# Shaping a helical minibinder against a DinB-like protein

Our target is a bacterial DinB-like domain-containing protein: MSLPLVKHYCDILEITPSMLNTWLIEMPDDVIRQNEGGDTWRPIDIVGHLIHNEETDWLPRIQIIMGSGEDKNFEPFDRMAQFQRFKGFSLVELLNMFSSLRFRNVREIRKLNLTERDLEQEGIHPAFGRVTLRQLLAAYVVHDQTHIYQIARCVSYPLRDEVGPWNDYLKILNQN

We start from this 64-residue minibinder: SEQEEIPTARAKKILEKLADDAQYAKDTGNTAAFEFFKKNMELVAKEGNQRVWDHPERLLAAIQ

Predicted complex (target, then binder):
Amino acid sequence: MSLPLVKHYCDILEITPSMLNTWLIEMPDDVIRQNEGGDTWRPIDIVGHLIHNEETDWLPRIQIIMGSGEDKNFEPFDRMAQFQRFKGFSLVELLNMFSSLRFRNVREIRKLNLTERDLEQEGIHPAFGRVTLRQLLAAYVVHDQTHIYQIARCVSYPLRDEVGPWNDYLKILNQN
Amino acid sequence: SEQEEIPTARAKKILEKLADDAQYAKDTGNTAAFEFFKKNMELVAKEGNQRVWDHPERLLAAIQ
């Protein structure tokens, strides 16, 4: 019996590919390669980061928690891997790689038929210590939102001097 | 450097994975995912054609 919470999270996770594609896939190259100032990531780097997460973070950690093995330690995540891995890739390539991985990973999560008891099972995060599957799934959903907001900042930043008196009003332009 | 893969070869690999994803969506009655992957295959195939990729339109037609 599928849990309504898990179904809801999976439904949200499956929306992200179409949202990013609709938003970004036909944007000019200079827009998707411009960051939000300083030593920050560009939209194309953020998509690469999401790909690396899909391969090495969320589903592998869910499988560790749900697996029969005694070792519940998560492997450390390389937050910077995208810069070398995806050098020379186009946004079209990256968005489609992400979309394929996301759908396949969500399909695997649905197949687990997670129960309330499963949601209380734990893994060991290298930085946070003991975490539950419930927490990991929620973080998976919110992680998309944090990076969507990051991309929105990148898209907004080049217009910061064009918005005139709206500058202090539009909170996305303020990094307090 | 771009020495690991030629861009046309990468586009072909991505297109093949999307074809499998589209087929799975079709087989399981997920119409929204099927249309999504089919549309994205067209975009990847267009990019592959610009890099002298052989007959991407034939793979698209096979999935219809």

The site is mostly helical. It runs along the target's Val92 to Arg107, taking in the loop from Gly88 to Ser90 and a neighboring stretch from Pro17 to Ile25. The binder meets it with helices 1 and 2. Every structure and outcome here is a computational prediction, and none comes from an experiment. Each design is built on, and compared with, the best so far, which we call the current lead.

## The two contact helices

We begin with K17N + N40W. The binder's Lys17 makes a backbone hydrogen bond to the target's Arg104, with their positive charges close together. Its Asn40 hydrogen-bonds to the target's Asn21 and Asn96. The predicted effect is strongly negative, and the binder no longer settles into a reliable pose. Tryptophan may be too bulky for that polar spot, though either mutation could be responsible.

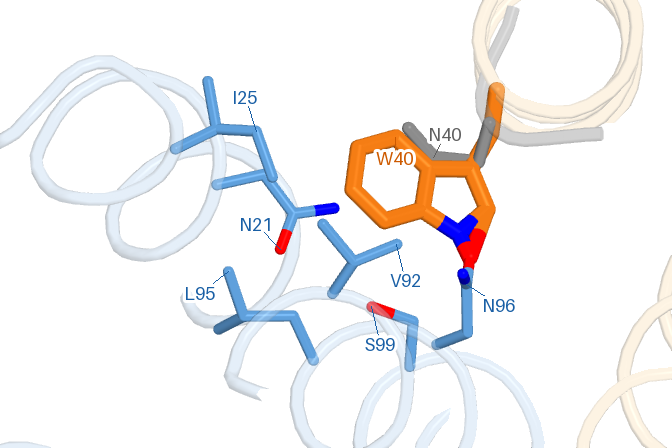
N40W near the target's Asn21 and Asn96, with the old side chain gray, the new one orange and target residues blue. Each close-up shows one of several predicted models, with close polar atoms joined by dashes; a bond that most other predictions lack is treated as absent in the text.

Next comes A11K + L43R. In the binder, Ala11 only grazes the target's Glu93, while Leu43 rests on the target's Ile25. Predicted affinity falls. Lys11 finds no lasting partner, Arg43 still lies against Ile25, and hydrogen bonds to the target's Gly88 and Ser90 disappear. A charge may be unwelcome beside the hydrophobic Ile25.

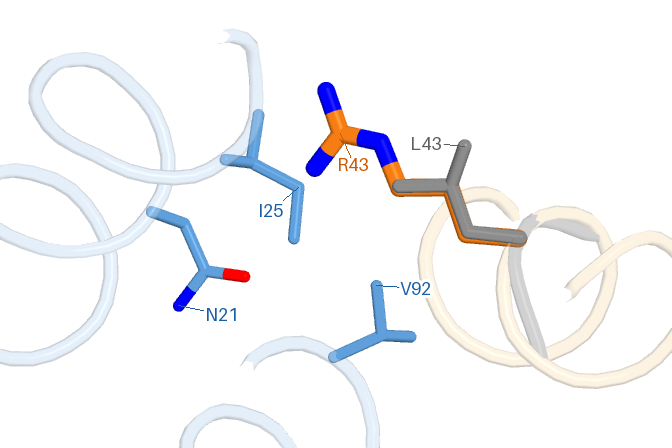
L43R beside the target's Asn21, Ile25 and Val92.

D20F + Y24G alters helix 1, where Asp20 brushes the target's Arg104 and Tyr24 leans on its Arg107. This design is expected to be a far weaker binder, with no dependable pose. Glycine removes the aromatic ring and tends to loosen helices, which offers a plausible cause.

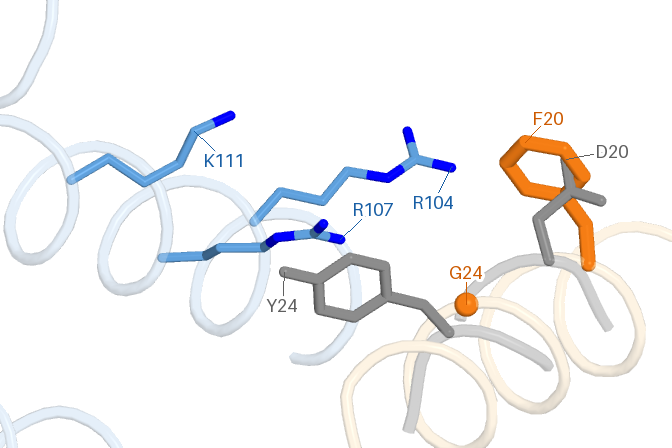
D20F + Y24G facing the target's Arg104, Arg107 and Lys111.

In D21E + Y24D, the same tyrosine changes along with the binder's Asp21, which hydrogen-bonds to the target's Ser100 and forms a salt bridge with Arg104. The pair is computed to be highly unfavorable, and the binder's placement is again uncertain. An acid may be no substitute for the ring, and glutamate may overreach where aspartate fits.

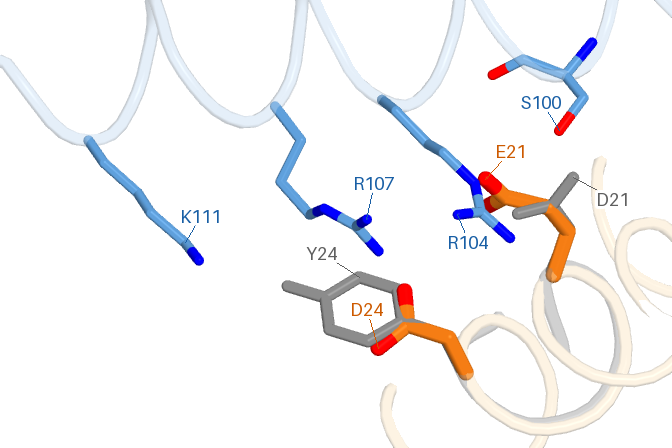
D21E + Y24D laid onto the earlier pose, near the target's Ser100, Arg104 and Arg107.

With K17L + L43I, we revisit the binder's lysine beside Arg104 and its leucine on Ile25. Predicted affinity rises, and this becomes the current lead. Leu17 keeps the backbone hydrogen bond without the like charge, while Ile43 touches the target's Val92 as well as Ile25. Less repulsion and snugger packing could both contribute.

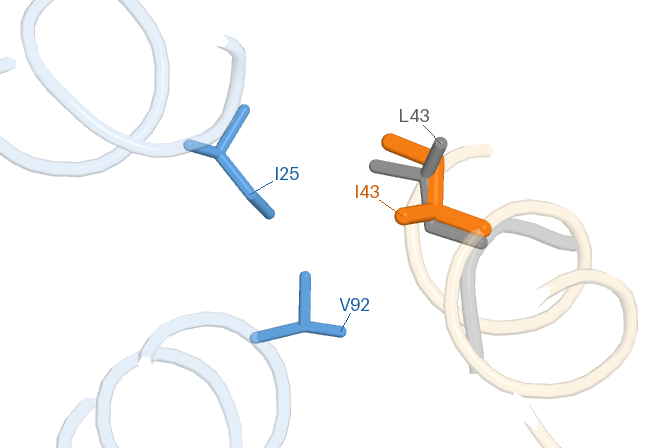
L43I next to the target's Ile25 and Val92.

Now consider N40E + A62K. The binder's Asn40 links the target's Asn21 and Asn96, whereas Ala62, on helix 3, makes no regular contact. These mutations are expected to reduce affinity sharply. Glu40 still touches Asn96 but loses the hydrogen bonds, those to Gly88 and Ser90 also go, and Lys62 stays clear of the target. The likely trouble is that an amide can both donate and accept hydrogen bonds, while a carboxylate only accepts.

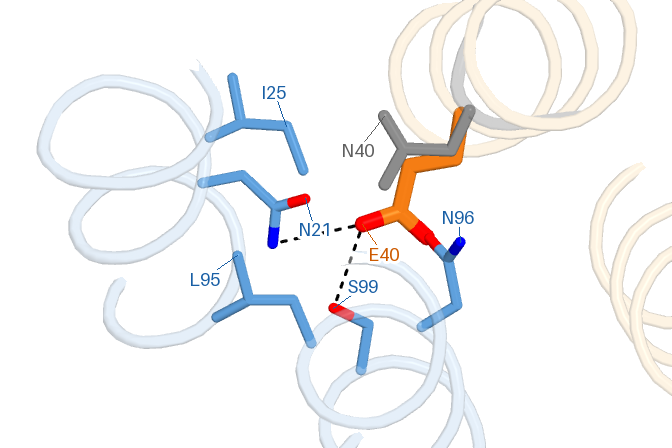
N40E among the target's Asn21, Asn96 and Ser99.

## Helix 1, from Glu93 to Arg107

P7H + R10Y takes us to the start of helix 1. Pro7 skims the target's Glu93. Arg10 forms a salt bridge with that glutamate, packs against Phe89 and hydrogen-bonds to the Gly88 backbone. The predicted effect is negative. Yet His7 gains a hydrogen bond to Glu93, Tyr10 hydrogen-bonds to the backbone of Glu93 and Met97, and both touch Phe89. Apparently these contacts do not make up for what is lost, including the salt bridge.

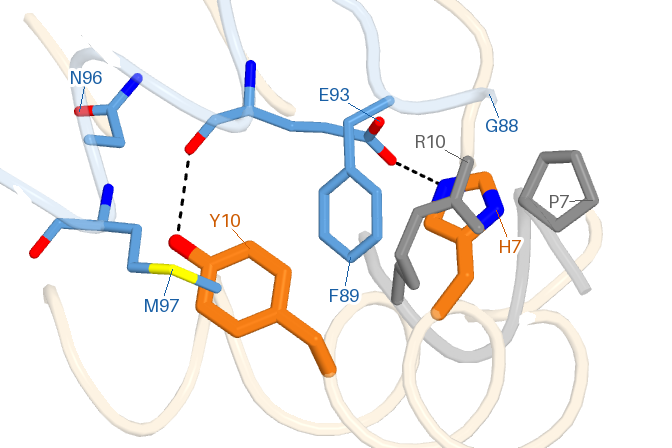
P7H + R10Y around the target's Phe89, Glu93 and Met97.

R10F + Y24S replaces both the binder's arginine at Glu93 and its tyrosine on Arg107. Predicted affinity falls steeply, and no convincing pose emerges. Giving up a contact at each end of the helix may leave it poorly anchored.

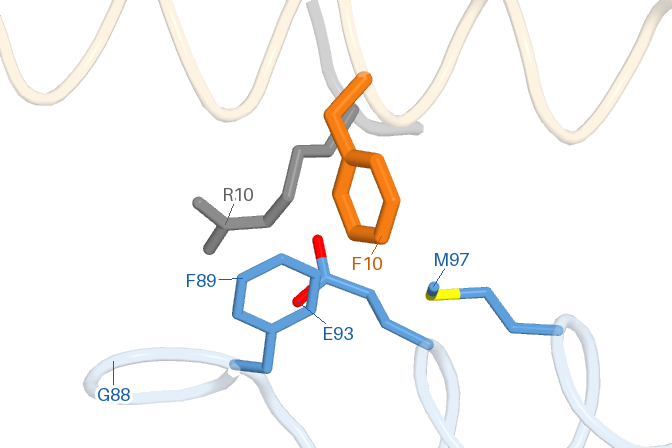
R10F laid onto the earlier pose, near the target's Gly88, Phe89, Glu93 and Met97.

Then we have L17T + N40M, which changes the binder's leucine at Arg104 and its asparagine between Asn21 and Asn96. We expect a much weaker binder. Thr17 loses the backbone hydrogen bond, and Met40 packs against the target's asparagines without hydrogen-bonding to them. Helix 1 also rearranges its contacts. Filling the space at position 40 seems not to be enough, although threonine, a poor helix former, may share the blame.

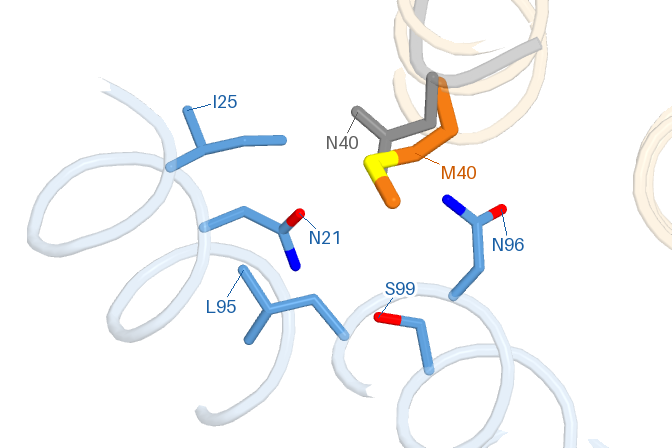
N40M beside the target's Asn21 and Asn96.

In A11K + D20E, the binder's Ala11 has no stable contact to begin with, and its Asp20 only just reaches Arg104. The combination is computed to be favorable and becomes the current lead. Lys11 now forms a salt bridge with the target's Glu93, and Glu20 forms one with Arg104, probably thanks to its extra length. Notice that the same lysine found no partner alongside L43R, so context matters.

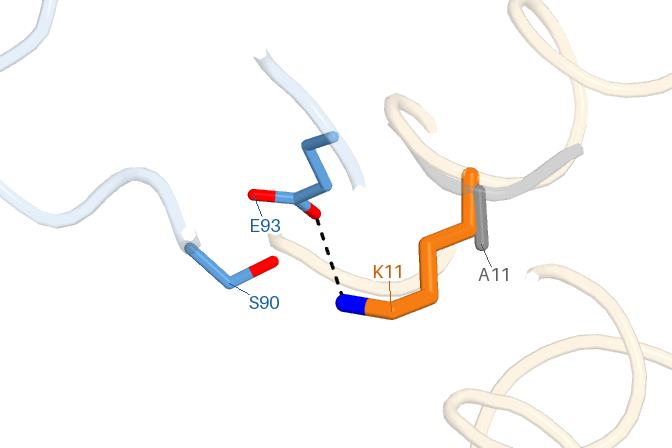
A11K near the target's Ser90 and Glu93.

K11H + E20W swaps out the binder's side of both new salt bridges. Predicted affinity is essentially unchanged, so we keep the current lead. His11 packs against Glu93, Trp20 hardly meets Arg104, and neither bridge survives. The contacts do not explain this tolerance, but it warns us against calling those bridges essential.

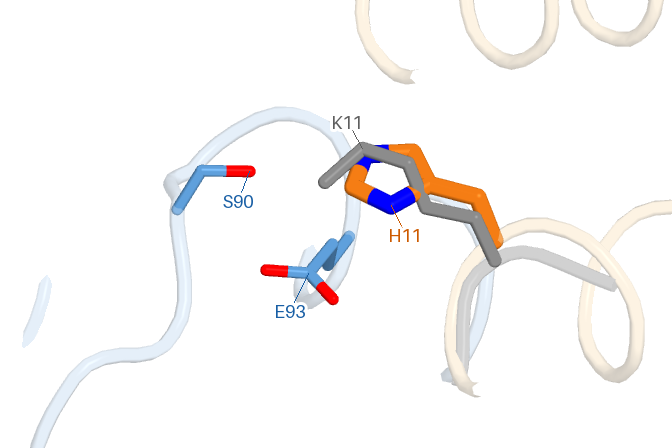
K11H by the target's Ser90 and Glu93.

For P7E + L17M, recall that the binder's Pro7 skims Glu93 and its Leu17 holds the backbone hydrogen bond to Arg104. The pair is expected to enhance affinity, and we carry both mutations forward. Glu7 and Met17 show the same contacts as their predecessors, leaving the gain unexplained. An acid near the start of a helix can stabilize it, but that is conjecture here.

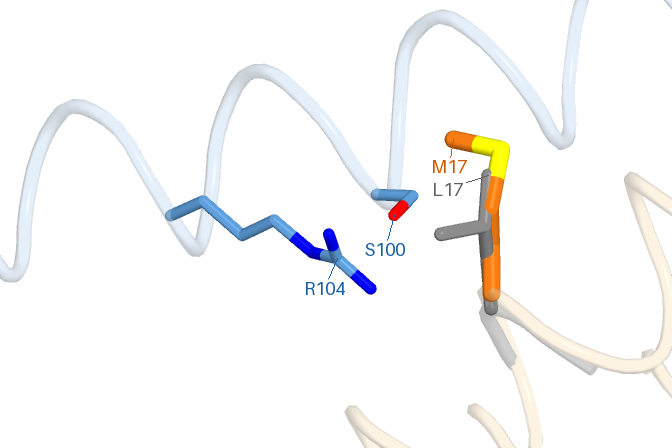
L17M alongside the target's Ser100 and Arg104.

## The rim of the interface and helix 2

We turn to E20D + E47R. The binder's Glu20 pairs with Arg104. Its Glu47 hydrogen-bonds to the target's Ser90 and touches Val92, but sits near the like-charged Glu93. This design is expected to be a weaker binder. Arg47 gains a salt bridge to the target's Glu26 and loses the Ser90 bond, while Asp20 falls short of Arg104. Lys11 also lets go of Glu93, and Ile43 of Val92. Relieving a repulsion seems to come at too high a price.

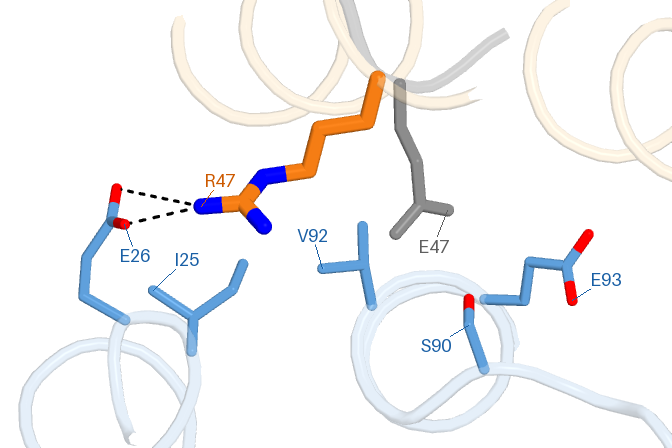
E47R near the target's Glu26, Ser90, Val92 and Glu93.

K13R + P56Y changes binder residues on helices 1 and 3, neither in sustained contact with the target. The predicted effect is positive, making this the current lead. The new side chains also stay off the target, and Arg10 even loses its hydrogen bond to Gly88. The contacts offer no explanation, though replacing a helical proline might steady the fold.

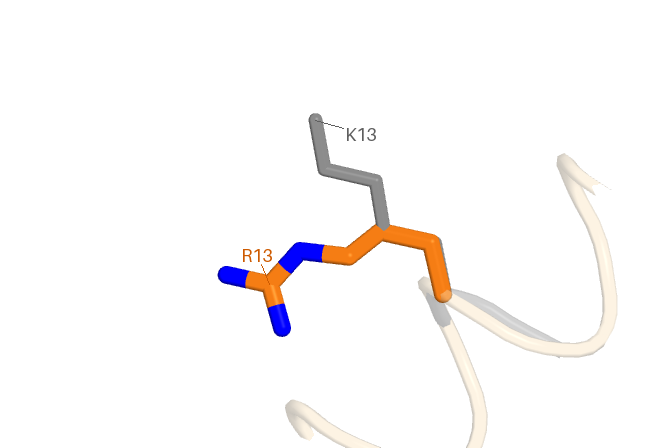
K13R, with no target residue close enough to be drawn.

F36M + E47M acts on helix 2. The binder's Phe36 nestles against the target's Pro17, Ser18, Asn21 and Ser99, and Glu47 holds Ser90. Predicted affinity falls a long way. Met36 makes no consistent contact, and Met47 keeps Val92 but loses Ser90. Asn40 releases the target's Asn21 and Ile43 leaves Val92, although Arg10 regains Gly88. The broad, rigid ring may have helped seat the whole helix.

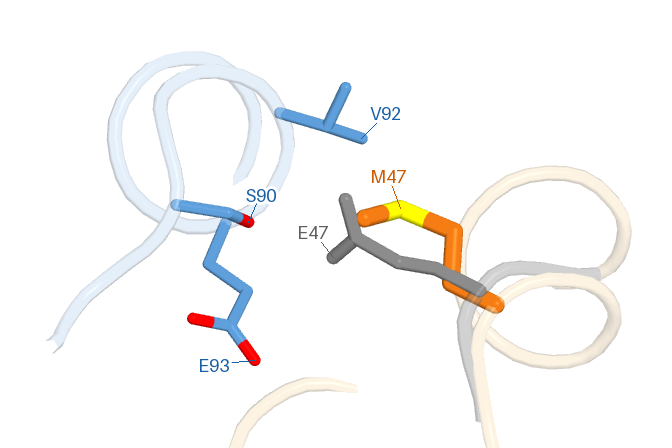
E47M beside the target's Ser90, Val92 and Glu93.

In R10M + E20N, we replace binder residues that form salt bridges with Glu93 and Arg104, respectively. The change is computed to be unfavorable. Met10 retains only Phe89, and Asn20 makes just glancing contact with Arg104. Since Trp20 was tolerated earlier, the lost arginine is the likelier cause, though we cannot separate the two.

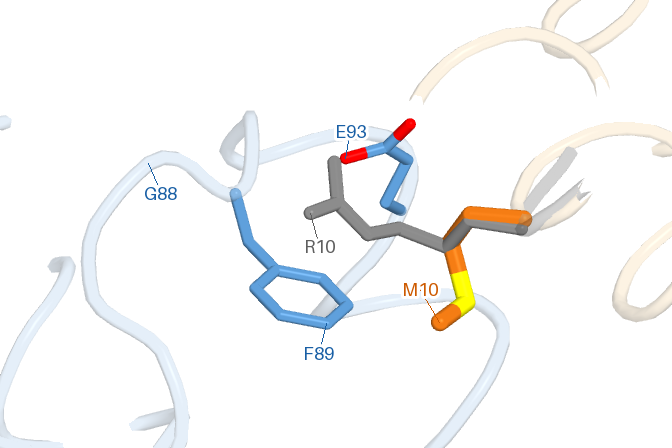
R10M near the target's Gly88, Phe89 and Glu93.

## What the target wants

The best design is the one that added K13R + P56Y: SEQEEIETARKKRILEMLAEDAQYAKDTGNTAAFEFFKKNMEIVAKEGNQRVWDHYERLLAAIQ

Relative to the start, it carries P7E + A11K + K13R + K17M + D20E + L43I + P56Y. It has a confidently modelled interface and is expected to be a far stronger binder.

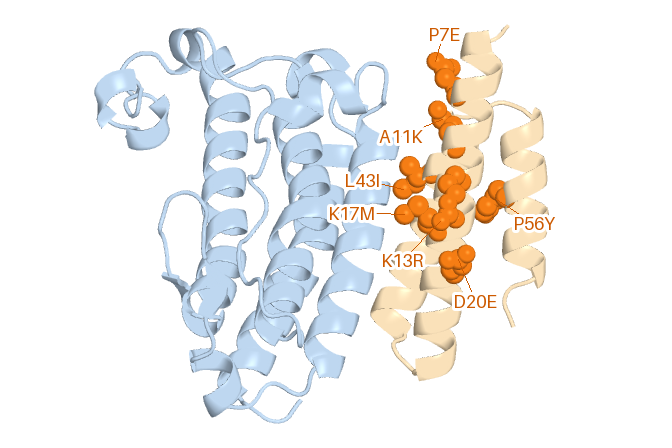
The whole final complex, with the target pale blue, the binder pale orange and side chains that differ from the start as orange spheres.

Because mutations came in pairs, our lessons about single positions are inferences. On helix 1, the predictions favor arginine at 10 for the target's Glu93, an uncharged leucine or methionine at 17, aspartate at 21 for Ser100 and Arg104, and tyrosine at 24 against Phe103 and Arg107. Lys11 and Glu20 add complementary charges but appear more replaceable.

On helix 2, they favor phenylalanine at 36, asparagine at 40 for the target's Asn21 and Asn96, isoleucine at 43 over Ile25 and Val92, and glutamate at 47 for Ser90. The binder's Ile14, Leu18, Ala33, Phe37 and Val44 supply further nonpolar packing, but were never varied.

The predictions discourage a positive charge at 17 or 43, removing the rings at 24 or 36, and giving up the polar contacts of Arg10, Asn40 or Glu47, even when the replacement still touches the target.